User: The target is a nuclear transport factor 2 family protein from Nitrobacteraceae.

Target sequence: MTENIRALFDRWERVWHEGRFDLIPDCVGSHYIRHDERGDRTVTRDEYAAELHTVHQDRPGIRVVVYDHSFSTDRAWFRFAFVWPDPTTGEKRSRAGMQSYRIEGGKLAETWITMLNLGTAWADEPQISWTRRKT

Starting nanobody, numbered sequentially: QVQLQESGGGLVQAGGSLRLSCAASGSINPNNYMGWYRQAPGKQRELLASINGFGTTKYADSVKDRFTISRDNAKNTVYLQINSLKPEDTAVYYCNSFFHFKLDDSDDYWGQGTQVTVSS

Predicted starting complex, target first:
């Protein structure tokens, strides 16, 4: 069970960091419930794919850096930061946060995300990848 | 960055209709939601409807069968058709633009509002 979640987030990392948007159907359920500071919403897979495309267009070089994670049967928890160069100035921007997911049918079904203010970062070393800690 | 200008408000008799417009200066991001809110005196601002550039809409239950949101991407403009108006619809109507994947304050904009007054 944990191996299925690792495979899911390995694919999700490739979507984010390698531009493998072709993998989105293997990562995201047909509908995806999102809970964040703007409130609750449900998006279709296609709507969310378009959102991710826009995120990368507007902020080229954006990365999701993971510092810690925990997996259980149908849940995943991450301590992370968004990191991107400012599109106008090139200045490094970041926002630290925490995110959890509910997994259903091997795909992302629901997520809760909270972030600290712009300019925040975790001080410790990040993981090798989203699913792999440094030894 | 993006500036929003509402228009189309005014005085209308109960049972009447108005079409509110919200023109955006700047590029419309297809994933930005454009939304309409209203605020009556002494009340909290309430979300009425939202739409993105792909046509995905959301409505408050209170207005769902009387109000229609639409978007003209060529004009960078979002409309709210408000039908069967009642005196309780009297409020200032605000347009906003937001991207749900918020990373910084540049993802959120508000207009100054347009008054709708419904007389009996």
């Amino acid at each position: 069970m944990t191996e299925n979640i690792r495979a899911l987030f390995d694919r999700w990392e490739r979507v984010w960091h390698e531009g493998r948007f072709d993998l989105i159907p293997d990562c995201v359920g047909s509908h995806y419930i999102r809970h964040d500071e703007r409130g609750d919403r449900t998006v279709t897979r296609d709507e969310y794919a378009a959102e991710l495309h826009t995120v990368h267009q507007d902020r080229p070089g954006i990365r999701v850096v993971v510092y810690d994670h925990s997996f259980s049967t149908d849940r995943a928890w991450f301590r992370f930061a968004f990191v991107w160069p400012d599109p106008t100035t090139g200045e490094k921007r970041s926002r630290a946060g925490m995110q959890s997911y509910r997994i259903e049918g091997g795909k992302l079904a629901e997520t809760w995300i909270t972030m600290l203010n712009l300019g925040t970062a975790w001080a410790d070393e990040p993981q090798i990848s989203w699913t792999r800690r440094k030894t | 960055q993006v500036q929003l200008q509402e228009s189309g408000g005014g005085l209308v008799q109960a049972g009447g209709s108005l079409r509110l417009s919200c023109a955006a200066s700047g590029s419309i991001n297809p994933n930005n939601y454009m939304g309409w809110y209203r605020q009556a005196p002494g009340k909290q601002r309430e979300l009425l409807a939202s739409i993105n550039g792909f046509g995905t809409t959301k409505y408050a239950d209170s207005v769902k069968d009387r109000f229609t949101i639409s978007r003209d991407n060529a004009k960078n403009t979002v409309y709210l058709q408000i039908n069967s108006l009642k005196p309780e619809d009297t409020a200032v109507y605000y347009c906003n633009s937001f991207f749900h994947f918020k990373l910084d304050d540049s993802d959120d904009y508000w207009g100054q509002g347009t008054q709708v007054t419904v007389s009996s």

All structures and binding effects here are computed, not measured, and may be mistaken.

The first trial is H100W/K102D/L103W, in the binder's CDR3 loop. H100 touches target R38 and R41, K102 pairs with target E37, and L103 rests against target R59, F82 and W84. What happens?

Expert: The set is predicted to be neutral, so the starting design remains the parent for further swaps. W100 hydrogen-bonds to target D36, D102 pairs with target R59, and W103 reaches target I62 and M115. Binder F101 loses target W16 and F82, possibly offsetting those gains.

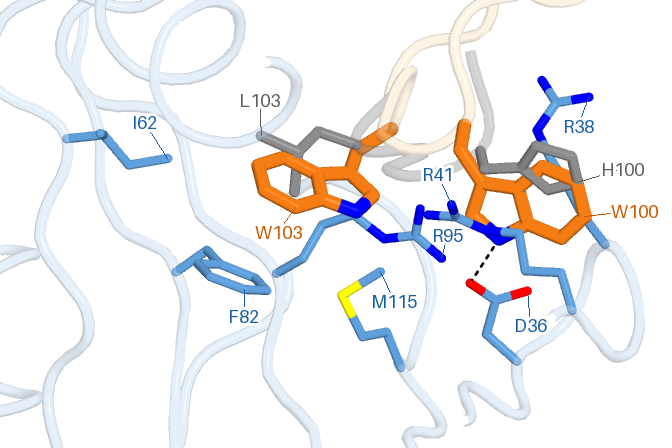
L103W and H100W, old side chains gray and new orange, with target residues including D36, R38, I62 and M115 in blue. These views use one predicted model apiece and draw its polar contacts as dashes; the text counts only contacts that most of the models share.

User: What about H100Y alone, beside the same two arginines?

Expert: It is also predicted to be neutral, and is dropped. Tyrosine keeps both arginine contacts and hydrogen-bonds to target D36, with no evident payoff.

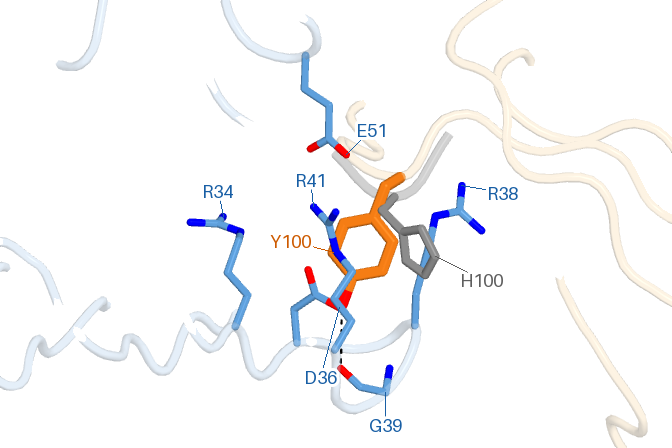
H100Y with target D36, R38 and R41.

User: Next is T56V/F101S/S106R. T56, in CDR2, hydrogen-bonds to target E47; F101 nestles against target W16, V55 and F82; S106 grazes target R59.

Expert: This is predicted to be deleterious, and no reliable bound arrangement emerges. Removing a ring from a hydrophobic pocket is a plausible cause, though the swaps cannot be separated.

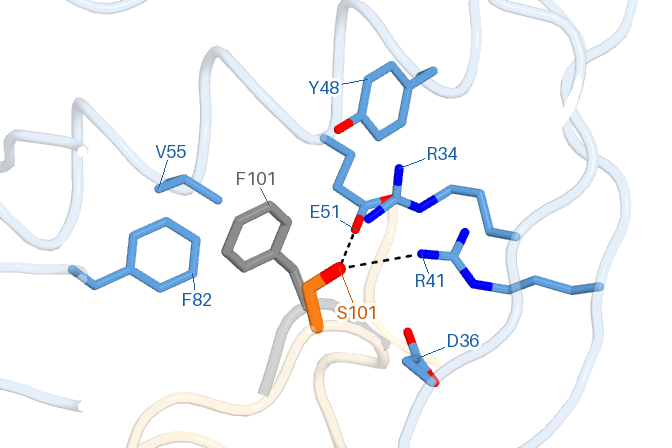
F101S with target Y48, V55 and F82.

User: And F98R/F99L/H100E/L103G? F98 and H100 lean on target R38, F99 on the helix at target T54 and V55, and L103 on target F82 and W84.

Expert: The predicted effect is deleterious, so the parent stays. The binder's placement is too uncertain to assign contacts, but losing so much nonpolar surface may be the cost.

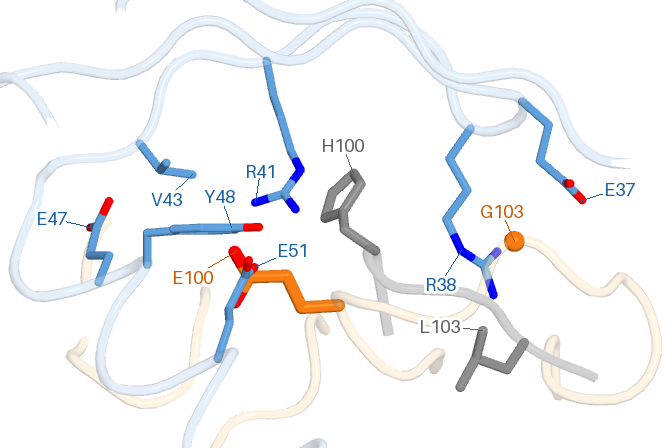
H100E and L103G, overlaid on the parent's pose, with target R38, R41 and E51.

User: What does D104E do? In CDR3, D104 forms a salt bridge with target R59.

Expert: It is predicted to be beneficial and gives the new parent. E104 keeps that bridge, adds one to target R93 and lies against target W84 and L118. The extra methylene probably supplies the reach, despite bringing the charge near target D86.

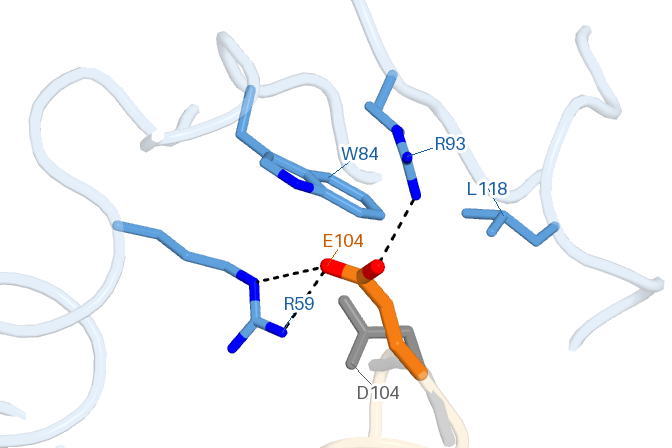
D104E with target R59, W84, R93 and L118.

User: How about D108E, where the aspartate pairs with target R38?

Expert: Lengthening this acid is predicted to be neutral, and it is not kept. The bridge survives, suggesting either acid can reach, while binder K102 loses its bridge to target E37.

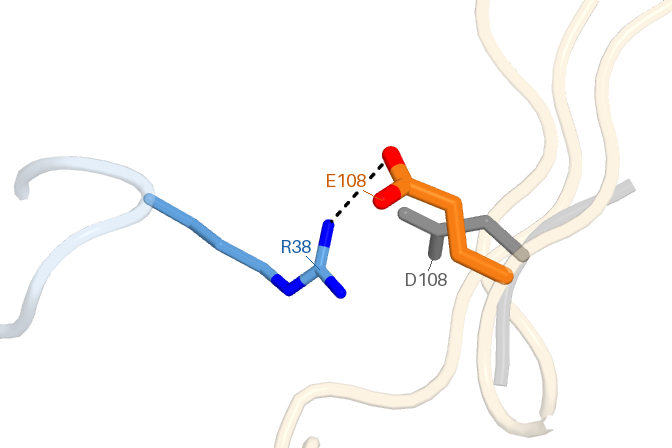
D108E with target R38.

User: In CDR2, K58 hydrogen-bonds to the backbone of target D40. What of K58N?

Expert: The prediction is neutral, leaving the parent unchanged. N58 meets target R41 and bonds to the backbone of target T42, but CDR1 loses some contacts with the helix. It looks like an even trade.

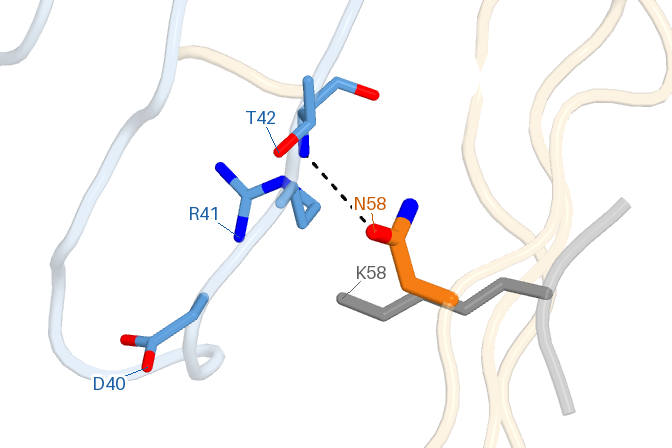
K58N with target D40, R41 and T42.

User: And N31T, in CDR1? N31 hydrogen-bonds to target T54 and the backbone of target A50.

Expert: This too is predicted to be neutral and is set aside. Threonine keeps the T54 bond and sits against target A50 and E51, apparently doing much the same job.

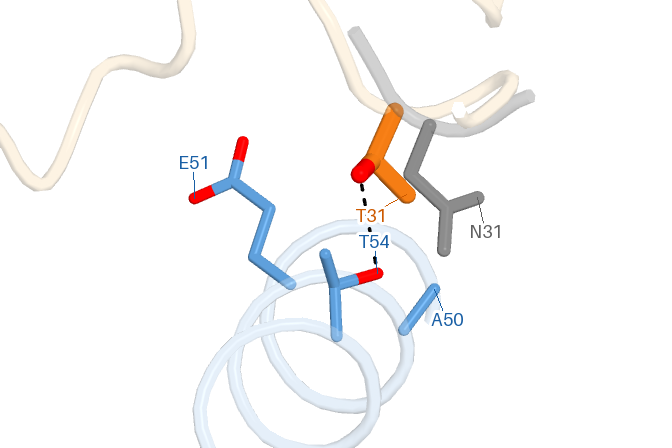
N31T with target A50, E51 and T54.

User: Consider N52D/F99Y/F101Y/D108E. N52 skims target E47, F99 lies along the helix, F101 occupies the hydrophobic pocket, and D108 pairs with target R38.

Expert: Together they are predicted to be deleterious, with no trustworthy pose. D108E is neutral alone, so suspicion falls on the others. A buried hydroxyl or an acid beside E47 could each be costly.

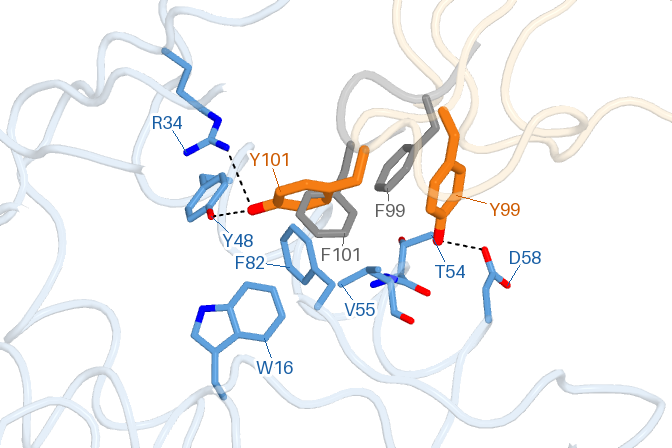
F101Y and F99Y with target W16, T54, V55 and F82.

User: What about N31T/K58N/K102G? N31 bonds to the helix and K58 to target D40. K102 pairs with target E37 but also presses against positively charged target R38.

Expert: The combination is predicted to be beneficial, and all three carry forward. T31 holds target T54, N58 meets target R41, and G102 only brushes target R38 and R95. Since the first two are neutral individually, glycine may be the difference, perhaps by easing repulsion or freeing the backbone, though the swaps could cooperate.

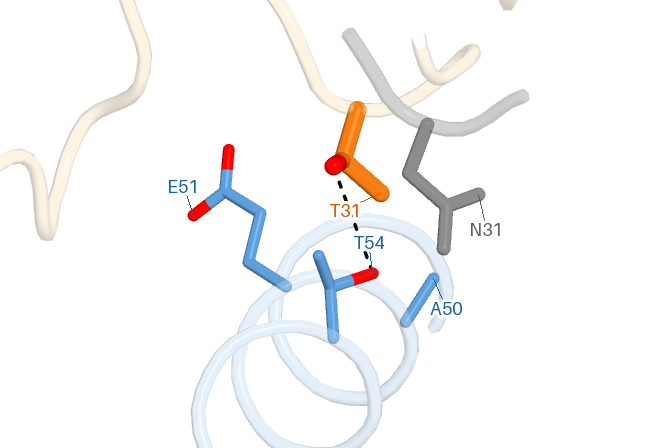
N31T with target A50, E51 and T54.

User: Now L103Y. L103 contacts target R59, F82, W84 and M115, and its backbone bonds to target R95.

Expert: Tyrosine is predicted to be deleterious, so leucine stays. The ring gains target V55 but gives up M115 and the R95 bond, and binder E104 loses target L118. Its shape or hydroxyl may shift the loop. Size alone is a doubtful explanation, given tryptophan's place in a neutral set.

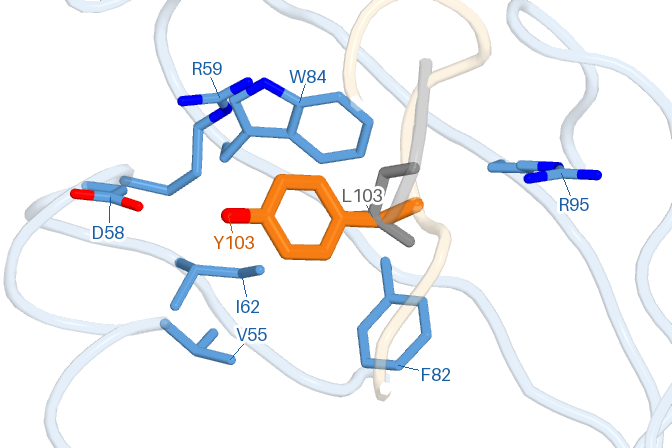
L103Y with target V55, R59, F82 and W84.

User: What happens with T56S, at the hydrogen bond to target E47?

Expert: Serine is predicted to be beneficial and joins the parent. It makes the same bond without the methyl group, so the contacts do not explain the gain.

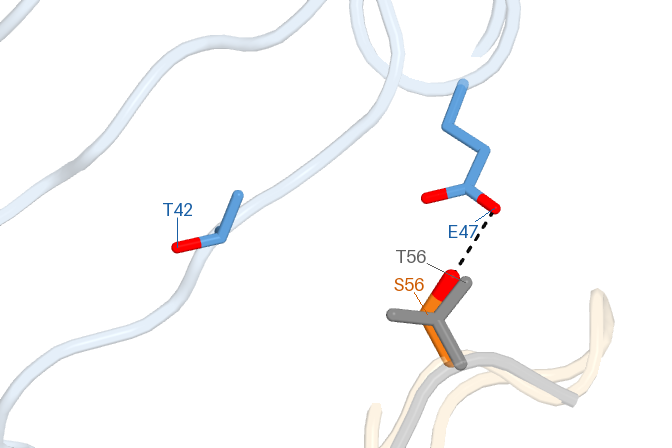
T56S with target T42 and E47.

User: And D107E? D107 is another CDR3 acid paired with target R59.

Expert: It comes out neutral in the prediction, and aspartate stays. The bridge persists while binder E104 slips off target W84, so extra length seems unnecessary here.

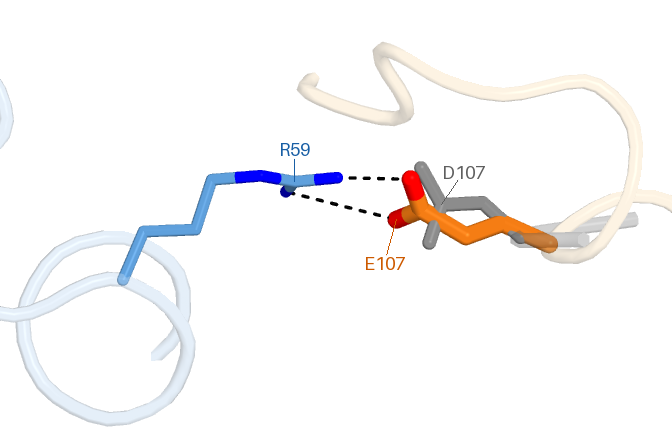
D107E with target R59.

User: Next is N29S/T57A/H100P/D108E. N29 grazes target T54, T57 has no lasting contact, H100 hydrogen-bonds to target R34 and R41, and D108 pairs with target R38.

Expert: This set is predicted to be beneficial and becomes the parent. P100 rests on target E51, E108 keeps the bridge, and S29 and A57 have no stable partners. New hydrogen bonds link binder N52 to target E47 and the binder's G102 backbone to target R95. Proline may favorably constrain the loop, but its effect is not isolated.

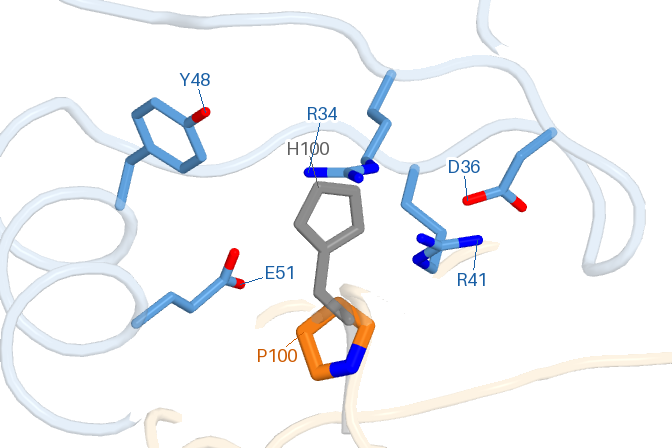
H100P with target R34, R41 and E51.

User: What about P100H/F101M/G102K/E104D? P100 touches target E51, F101 fills the pocket, G102 bonds to target R95, and E104 engages target R59, W84 and L118.

Expert: It is predicted to be strongly deleterious. H100 bonds to target R34 and E51, but M101 lacks the ring's contacts with target E51 and L52, K102 crowds the like-charged target R38, and D104 loses W84. Undoing several earlier swaps while loosening the pocket fit probably compounds the damage.

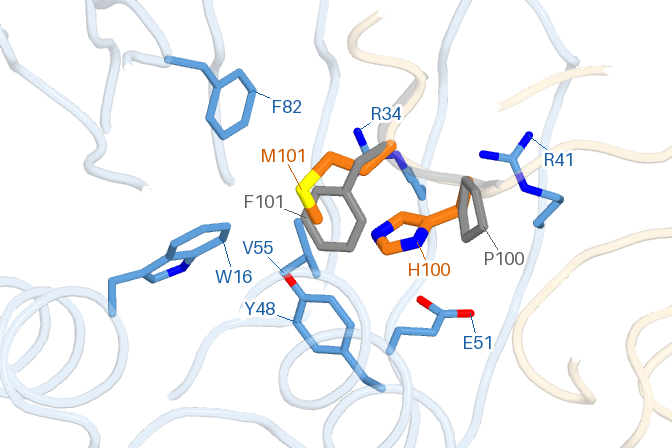
F101M and P100H with target W16, R34, E51 and F82.

User: In CDR1, Y33 lies against target R41. How does Y33D fare?

Expert: This single swap is predicted to be strongly deleterious. D33 gains a salt bridge to R41 but sits near target E51, and binder N58 loses its R41 contact. Repulsion and the missing aromatic surface likely outweigh the new pair.

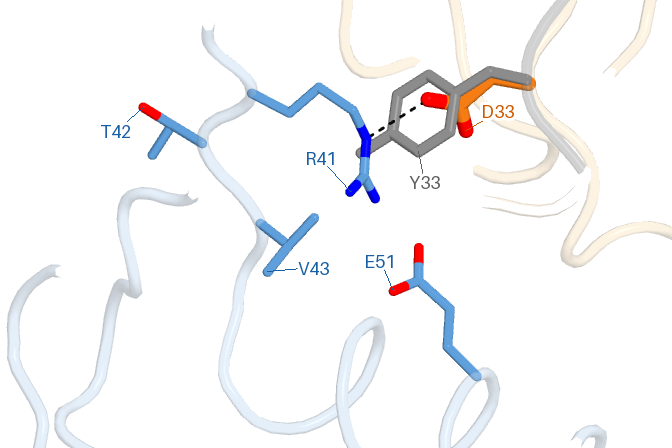
Y33D with target R41 and E51.

User: And S29N/T31N/S56T/P100H, all starting residues? S29 has no regular partner, T31 bonds to target T54, S56 bonds to target E47, and P100 touches target E51.

Expert: A large deleterious effect is predicted, so the parent holds. The T54 and E47 bonds remain, and H100 bonds to target R34 and E51, so contacts offer little explanation. Losing proline's constraint may matter, as may undoing T56S.

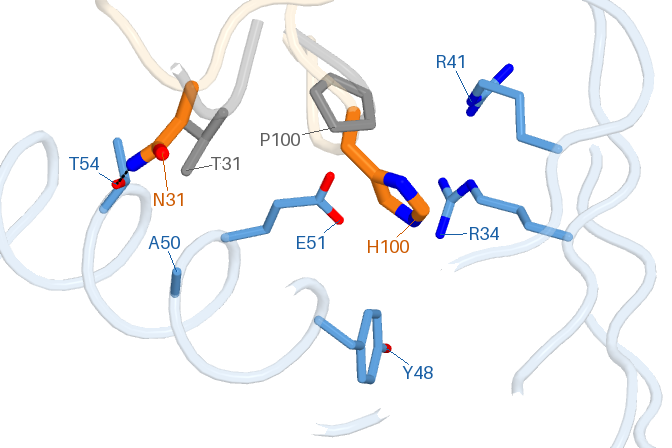
P100H and T31N with target R34, E51 and T54.

User: What of T31N/P100H/G102F? T31 and P100 both touch the target helix, and G102 bonds through its backbone to target R95.

Expert: Again the prediction is strongly deleterious. N31 keeps the helix contacts and F102 spreads over target E37, R38 and R95, but H100 moves toward target D36, and binder N52 and N58 lose contacts. The loop may need its proline and glycine to sit well, though neither is tested alone.

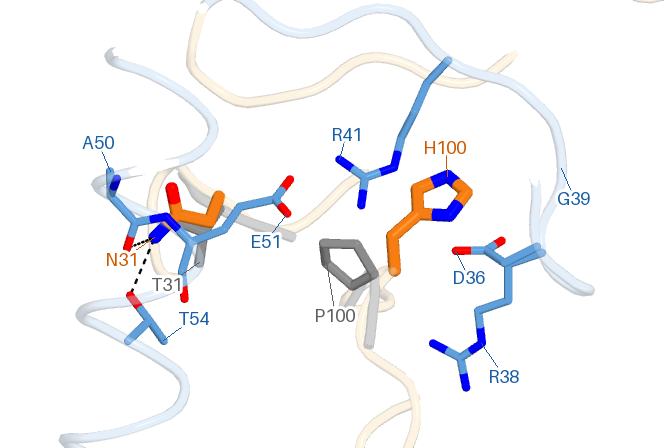
P100H and T31N with target D36, R38, E51 and T54.

User: Which design is best overall, and what does this target want?

Expert: The best carries N29S/N31T/T56S/T57A/K58N/H100P/K102G/D104E/D108E. It is predicted to bind far better than the start, with a confidently modelled interface.

Final sequence: QVQLQESGGGLVQAGGSLRLSCAASGSISPTNYMGWYRQAPGKQRELLASINGFGSANYADSVKDRFTISRDNAKNTVYLQINSLKPEDTAVYYCNSFFPFGLEDSDEYWGQGTQVTVSS

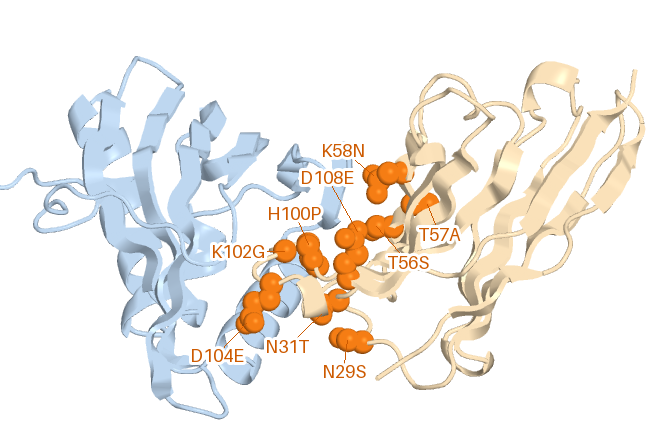
The final complex, target pale blue and binder pale orange, with side chains that differ from the start as orange spheres.

The predictions favor a hydrophobic CDR3 core: F99 on the target helix, F101 against target W16, V55 and F82, and L103 against target F82 and W84. Around it they favor acids facing arginines, with binder 104 and 107 at target R59 and binder 108 at target R38. Glutamate is preferred at 104, while either acid serves at the other two.

Elsewhere on the binder, they favor tyrosine at 33 against target R41 and serine at 56 bonding to target E47. Proline at 100 and glycine at 102 also appear favored, though only on evidence from combined swaps.

They disfavor aspartate at 33, tyrosine at 103 and, less certainly, replacing F101 or P100. An added hydrogen bond or salt bridge is not enough to justify a swap, especially if it costs existing packing.